# Mutating an antibody Fv against a Sordariomycetes pheromone

The target was a pheromone from Sordariomycetes, possibly one domain of it: MAKLFAIILATVAAISGVQAQSCPGNARLCGSEIVNDYQCVERASLIFLTPVGNEPEDCIFPTNEFGEPQARGTACCAIGRCTPSGNSAICD

The starting Fv (chains numbered sequentially; H: marks heavy-chain residues, L: light-chain residues, and target residues have no prefix): VH: QVQLVQSGGGVVQPRRSLRLSCAASGFTLSDYYMHWVRQAPGKGLEWVAVIHLGEDIKYYADSVKGRFTVSRDNSKNTLYLQMNSLRAEDTSVYYCARAERSVDDSGNVNLPMDTWGQGTLVTVSS VL: QPVLTQPPSASGSPGQRVTISCSGSSSRFQYNAINWYQQLPGTAPKLLIYSNNKRPSGVPDRFSGSKSGTSASLAISGLQSEDEAVYYCAAFIVRPVVSYVFGGGTKLTVL

The predicted pose of the binder on its target:
């Protein structure tokens, strides 16, 4: 029972935090993937790219060749309707 | 008339604290992004902090993280900068500035600072 | 931290055209809008150009801005003595973490 927590804490202690890795480049990603799965941009930073009146988790963000989410081309789905699909998320 | 009027500066010893105020008139503070920018004597402009409109989301320059806190009181239409653990290198004129989200022709997000306060001198001297 | 580089000084005679350059340290600056600020001696900065090439109300049309890739330029035509000031380029940075960066400033002297 004691063996698993010590190993997990050592391996999950992400010294790289927000900067651990870029998002996939030239992709279309839900804000939920960006914040929760890839963790390549902080939610608070992604809010600056999000159309007013929307939650970033519900919007599809295109990424540039560096894997950086863009405001241009961002499309927001209805609440809870952004569906990850590899690098080509959809509103569903 | 849109205006930002600053107060709260002065001379202070190192390791002490000071709070700057920036009172807005002619607009509702919570409708805008607000910045703090400083300028050391004879030097260029250095961004200090931003606070998001309507939300308590804040970002700081690395030089002030953990020591400075930006805040606003929407009922008083006033922006604050709490400066703790002051150092000699914090000596500057401090400006507050208003910004509104803008998007350029290529779709890049921008926060141009369209209105500036008059500046408040903070001198940190032993 | 990303860097915007400006020449430290520029000069021109009344009536002339002068340009002030602003260069980004990274190819990522192609994805940032550039603002320009004018600071007259002893005063707060004033927004002069925003989003590369747009003028706020009240700024004369002899001030213009442009951007190509990671390089931006401020042009002042019909140079006047009151244009003697320090000019700063600046960029809002969203990714990976929100910040704002100013160039080092260009002191314009009118001869």
């Amino acid at each position: 029972m004691a063996k698993l927590f010590a190993i997990i804490l050592a391996t999950v202690a992400a010294i790289s935090g927000v900067q651990a890795q870029s998002c996939p480049g030239n992709a279309r990603l839900c804000g939920s993937e960006i914040v929760n799965d890839y963790q390549c941009v902080e939610r608070a930073s992604l809010i600056f790219l999000t159309p007013v009146g929307n939650e970033p988790e519900d919007c599809i963000f295109p990424t540039n060749e560096f894997g950086e989410p863009q405001a241009r081309g961002t499309a927001c789905c209805a609440i809870g309707r952004c569906t990850p699909s590899g690098n080509s998320a959809i509103c569903d | 008339q849109v205006q930002l009027v600053q107060s709260g500066g002065g001379v202070v010893q190192p390791r002490r604290s000071l709070r700057l105020s920036c009172a807005a008139s002619g607009f509702t503070l919570s409708d805008y992004y607000m910045h703090w920018v400083r300028q050391a004597p004879g030097k260029g402009l250095e961004w200090v902090a931003v606070i998001h409109l309507g939300e308590d989301i804040k970002y700081y320059a690395d030089s002030v993280k953990g020591r400075f806190t930006v805040s606003r009181d929407n009922s008083k239409n006033t922006l604050y900068l709490q400066m703790n653990s002051l150092r000699a290198e914090d000596t500057s004129v401090y400006y507050c500035a208003r910004a509104e989200r803008s998007v350029d022709d290529s779709g890049n997000v921008n926060l141009p600072m369209d209105t500036w306060g008059q500046g408040t001198l903070v001198t940190v001297s032993s | 931290q990303p860097v915007l580089t400006q020449p430290p000084s520029a000069s021109g005679s009344p009536g002339q055209r002068v340009t002030i350059s602003c260069s980004g340290s990274s190819s990522r600056f192609q994805y940032n809008a550039i603002n320009w600020y004018q600071q007259l001696p002893g005063t707060a900065p004033k927004l002069l150009i925003y989003s590369n090439n747009k003028r706020p109300s009240g700024v004369p049309d002899r001030f213009s801005g442009s951007k190509s890739g990671t390089s931006a330029s401020l042009a002042i035509s019909g140079l006047q003595s009151e244009d003697e000031a320090v000019y700063y380029c600046a960029a809002f940075i969203v990714r990976p973490v929100v910040s704002y960066v100013f160039g080092g400033g260009t002191k314009l002297t009118v001869l």

All structures and binding effects were evaluated by computer modelling, not by measurement.

1. The mutation L:R28N, in CDR-L1, weakened predicted binding. The arginine had lain against F66 and E68 in a target loop and formed a salt bridge with E68. The mutant could not be placed reliably on the target. Asparagine is shorter and uncharged, so it probably could not replace that pairing. The starting sequence remained the working design.

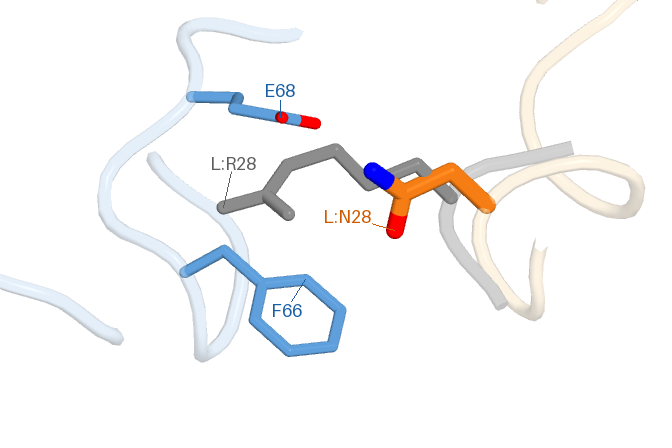
L:R28N beside F66 and E68, with the old side chain gray, the new one orange and target residues blue. Dashes in these pictures mark polar contacts in a single prediction; the text counts only contacts that most of the models share.

2. The mutant with H:H52R and L:Y31P scored below the working design. H:H52, in CDR-H2, had rested on I47 and F48 of the target helix, while L:Y31, in CDR-L1, had covered N64, E65 and F66 and hydrogen-bonded to E65. No dependable binding orientation emerged. Either a charge against nonpolar residues or the loss of the tyrosine could have been responsible.

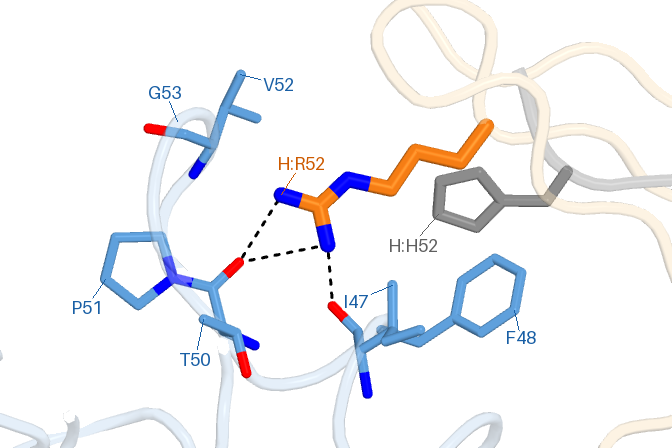
H:H52R with I47, F48 and residues T50 to G53.

3. H:Y33L, in CDR-H1, left predicted binding about the same. Leucine touched F48 as tyrosine had, and H:I57 also reached that ring. An aromatic side chain seemed unnecessary here, but the mutation was not kept.

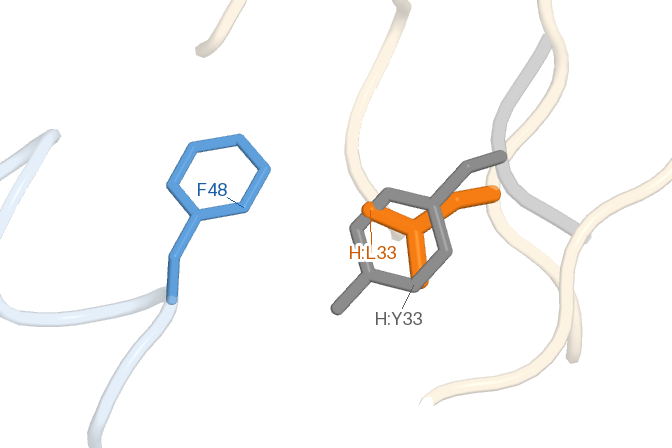
H:Y33L next to F48.

4. With L:F92G, in CDR-L3, the mutant scored level with the working design, which stayed unchanged. Removing the ring ended this position's contact with F48. H:H52 also left I47, and a hydrogen bond from L:R95 to the P69 backbone disappeared, while the L:P96 backbone gained one to S45. With other residues surrounding F48, this phenylalanine appeared dispensable.

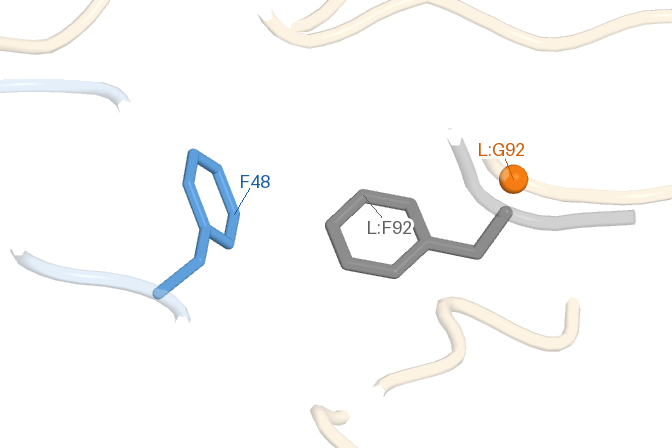
L:F92G next to F48.

5. Combining H:R101K and L:R28I gave weaker predicted binding. H:R101, in CDR-H3, had hydrogen-bonded to the F48 backbone, and L:R28 had supplied the salt bridge to E68. The mutant's position on the target was uncertain. Isoleucine cannot form a salt bridge, which may suffice as an explanation given mutant 1, so the effect of the lysine remained unknown.

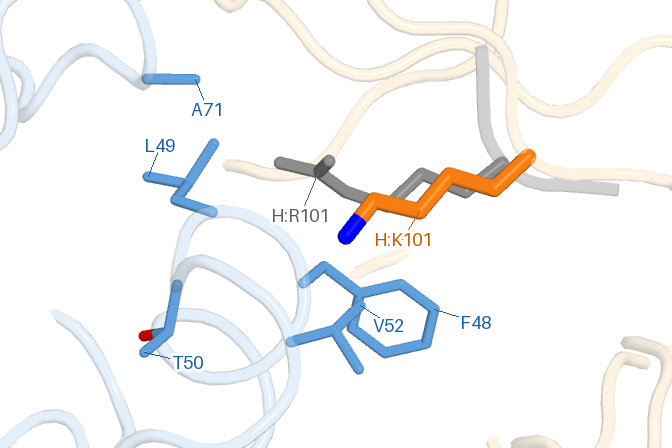
H:R101K, laid onto the earlier design's pose, with F48, L49, T50, V52 and A71.

6. L:P96Y, in CDR-L3, made predicted binding much stronger. Proline had touched Q19, whereas tyrosine lay along C40, V41 and E42 and made a backbone-to-backbone hydrogen bond with E42. Proline lacks an amide hydrogen and restricts the chain, so replacing it plausibly allowed this pairing. L:R95 gave up its contacts with E68 and P69 and bonded to S45 through its backbone, and H:Y59 traded a hydrogen bond to S45 for close packing. This mutant became the working design.

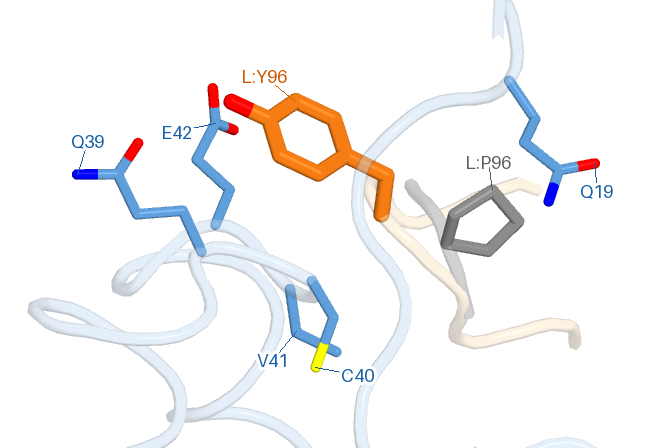
L:P96Y with Q19 and residues Q39 to E42.

7. H:L53R together with L:V97S produced no appreciable change in predicted binding. In CDR-H2, the leucine had made no lasting contact, and arginine only grazed V52. In CDR-L3, serine brushed E42 and S45 as lightly as valine had. Both positions seemed peripheral, and neither mutation was retained.

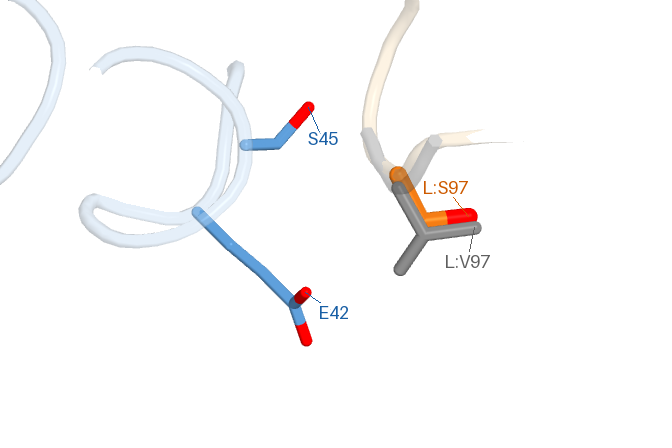
L:V97S near E42 and S45.

8. The pair H:H52T and L:V98Q scored below the working design. Threonine lost the histidine's contacts with I47 and F48. In CDR-L3, glutamine stayed against S45 and hydrogen-bonded to the A44 backbone, but lost the valine's contact with F48. H:R101 and H:V109 gained contact with that ring, while H:Y59 loosened its hold on S45. Poorer packing around the helix was a plausible cause, though neither mutation could be singled out.

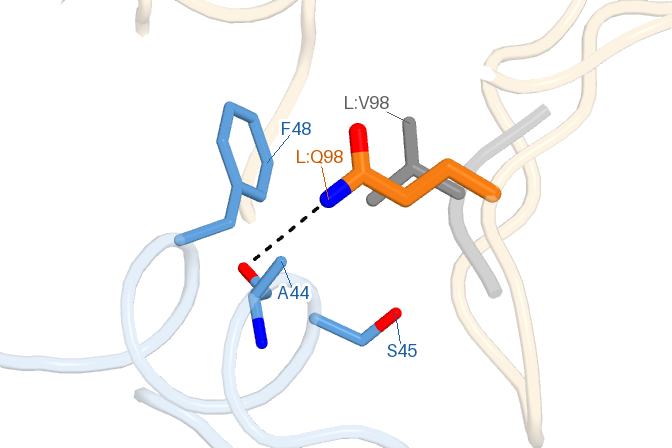
L:V98Q with A44, S45 and F48.

9. For H:V50W with L:Y96F, predicted binding was weaker. In CDR-H2, tryptophan pressed against F48, which valine had only skimmed, but H:Y59 lost that ring, H:I57 lost I47, and H:R101 lost a hydrogen bond to the L49 backbone. Phenylalanine kept the backbone bond with E42 and the contact with V41, but no longer reached C40. The bulky tryptophan may have crowded its neighbors, although it was not tested alone.

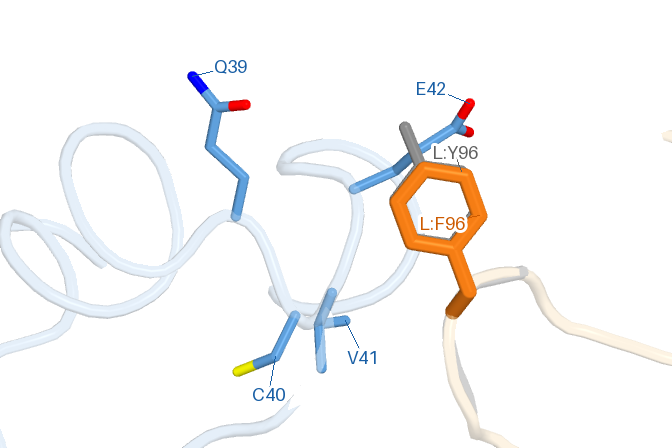
L:Y96F alongside Q39, C40, V41 and E42.

10. L:Y31N scored below the working design. Asparagine made only glancing contact with N64 and F66, losing the tyrosine's broad packing and its hydrogen bond to E65. Polarity alone was apparently insufficient, and the ring's reach and surface probably mattered.

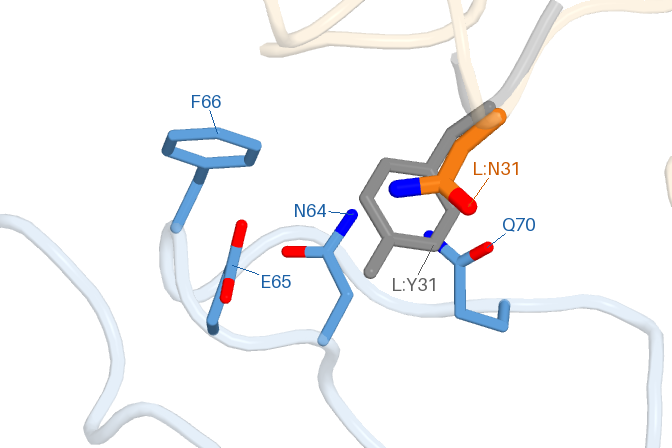
L:Y31N with N64, E65, F66 and Q70.

11. When H:V109R was combined with L:F92D, predicted binding was far weaker. In CDR-H3, arginine kept the valine's contact with L49 and added F48, while aspartate lost the phenylalanine's contact with F48. Glycine had been tolerated at L:92, so the missing ring was an unlikely explanation by itself. More probably, one or both new charges suited this hydrophobic patch poorly.

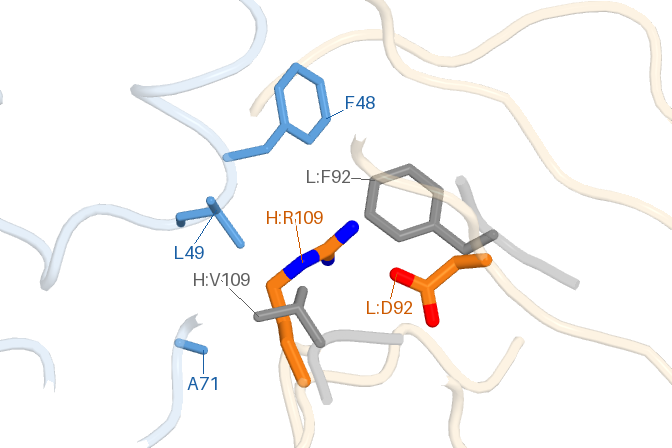
H:V109R and L:F92D around F48, L49 and A71.

12. The mutant carrying H:E55I and L:V98L scored below the working design. In CDR-H2, isoleucine remained as marginal to I47 as glutamate had been. Leucine kept the contacts with S45 and F48 and added a backbone hydrogen bond to S45. However, H:Y59 lost F48 and its bond to the S45 backbone, and H:R101 lost its bond to the F48 backbone. The larger leucine may have disturbed the fit, but its effect was not isolated.

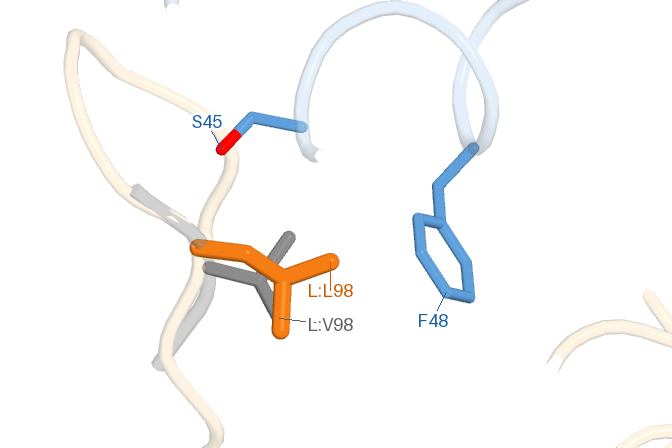
L:V98L beside S45 and F48.

13. H:S106F plus L:V98Y weakened predicted binding. In CDR-H3, the serine had just reached R72, and phenylalanine bonded to it through the backbone. Tyrosine still touched F48 but exchanged packing against S45 for a backbone hydrogen bond. H:H52 left I47, and the bonds from H:R101 to L49 and from L:R95 to S45 disappeared. Excess bulk at L:98 was again a possible cause, although H:S106F could have contributed.

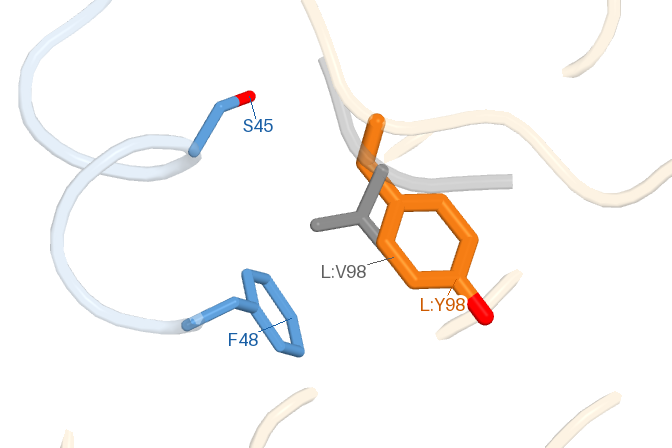
L:V98Y beside S45 and F48.

14. After H:Y33D, predicted binding was essentially unchanged. Aspartate hardly reached F48, H:H52 lost I47, and H:R101 lost its bonds to the F48 and L49 backbone. The contacts did not explain why these losses cost so little. As with leucine, the result suggested a permissive position, and the working design kept its tyrosine.

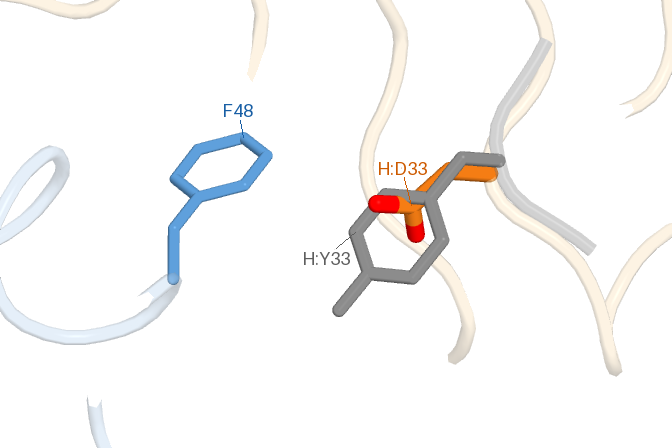
H:Y33D next to F48.

15. The double mutant H:Y59M and L:Y96N scored about even with the working design and was not adopted. In CDR-H2, methionine preserved the packing against A44, S45 and F48 without the tyrosine's hydrogen bonds to E42 and S45. Asparagine gave up the packing along C40 to E42 but retained the backbone bond with E42. This suggested that the gain in mutant 6 owed more to the backbone than to the aromatic ring.

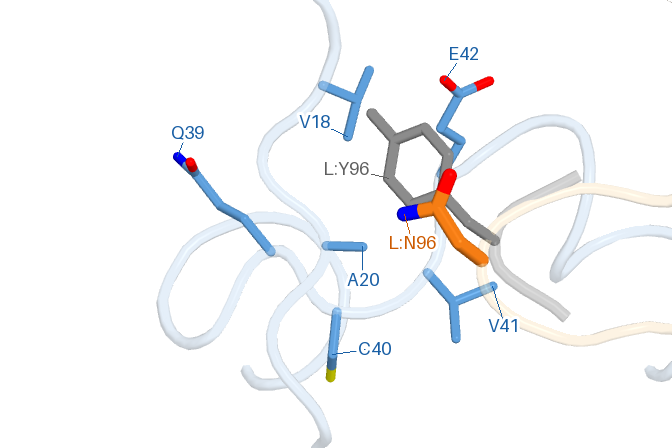
L:Y96N with V18, A20 and residues Q39 to E42.

16. Predicted binding was weaker with L:V98I. Isoleucine touched S45 and F48 just as valine had, and L:R95 regained contact with E68, so the contacts offered no explanation. Every replacement tried at L:98 was larger than valine and occurred in a poorer mutant, which suggested limited room. Only this mutant isolated the position.

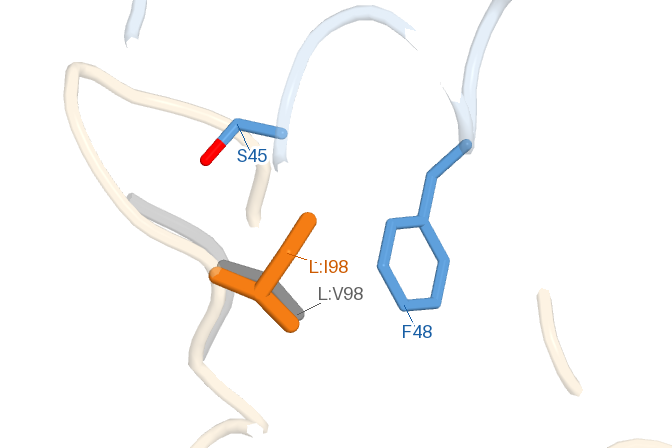
L:V98I beside S45 and F48.

17. H:G107E and H:L111I, both in CDR-H3, together scored above the working design. Glutamate only brushed R72, losing the glycine's backbone-to-backbone bond, and isoleucine lost the leucine's contact with F48. H:R101 also lost its bond to the F48 backbone. Meanwhile, H:N108 settled against Q70 and hydrogen-bonded to the A71 backbone. The gain may have come from a rearranged loop, but neither mutation could be credited alone. Both were carried forward.

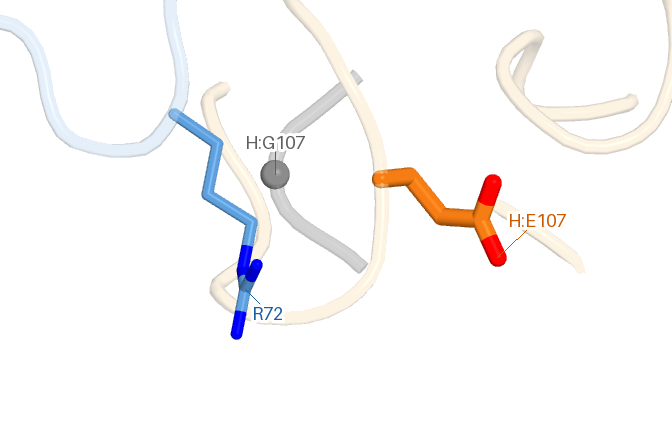
H:G107E near R72.

The best design combined L:P96Y, H:G107E and H:L111I. Its interface was modelled with confidence, and its predicted binding was much stronger than that of the starting Fv: VH: QVQLVQSGGGVVQPRRSLRLSCAASGFTLSDYYMHWVRQAPGKGLEWVAVIHLGEDIKYYADSVKGRFTVSRDNSKNTLYLQMNSLRAEDTSVYYCARAERSVDDSENVNIPMDTWGQGTLVTVSS VL: QPVLTQPPSASGSPGQRVTISCSGSSSRFQYNAINWYQQLPGTAPKLLIYSNNKRPSGVPDRFSGSKSGTSASLAISGLQSEDEAVYYCAAFIVRYVVSYVFGGGTKLTVL

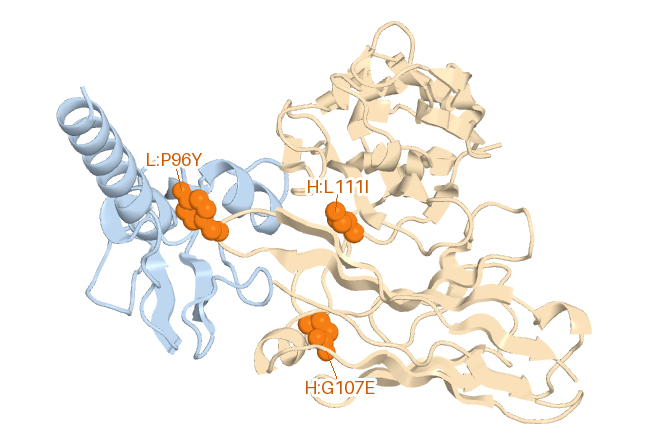
The final complex, with the target pale blue, the binder pale orange and side chains that differ from the start as orange spheres.

For this target, the predictions favored a close, largely nonpolar fit around the helix from A44 to L49, centered on F48. H:H52, H:Y59, H:V109 and L:V98 lined this surface, with the small valine preferred at L:98 and methionine apparently acceptable at H:59. H:Y33 and L:F92 also touched F48, but each could individually do without its ring.

Beside the helix, the models favored a non-proline residue at L:96 whose backbone could pair with E42, with tyrosine the one retained. At N64 to E68, they favored the long, positive L:R28 against E68 and the hydrogen-bonding aromatic L:Y31 across N64 to F66. In CDR-H3, they favored H:E107 and H:I111 as a pair, with H:N108 meeting Q70 and A71.

The predictions argued against shortening L:R28 or L:Y31 and against enlarging L:V98. Less certainly, because the evidence came from double mutants, they disfavored replacing H:H52, adding bulk at H:50, and placing charges at H:109 and L:92 beside F48 and L49.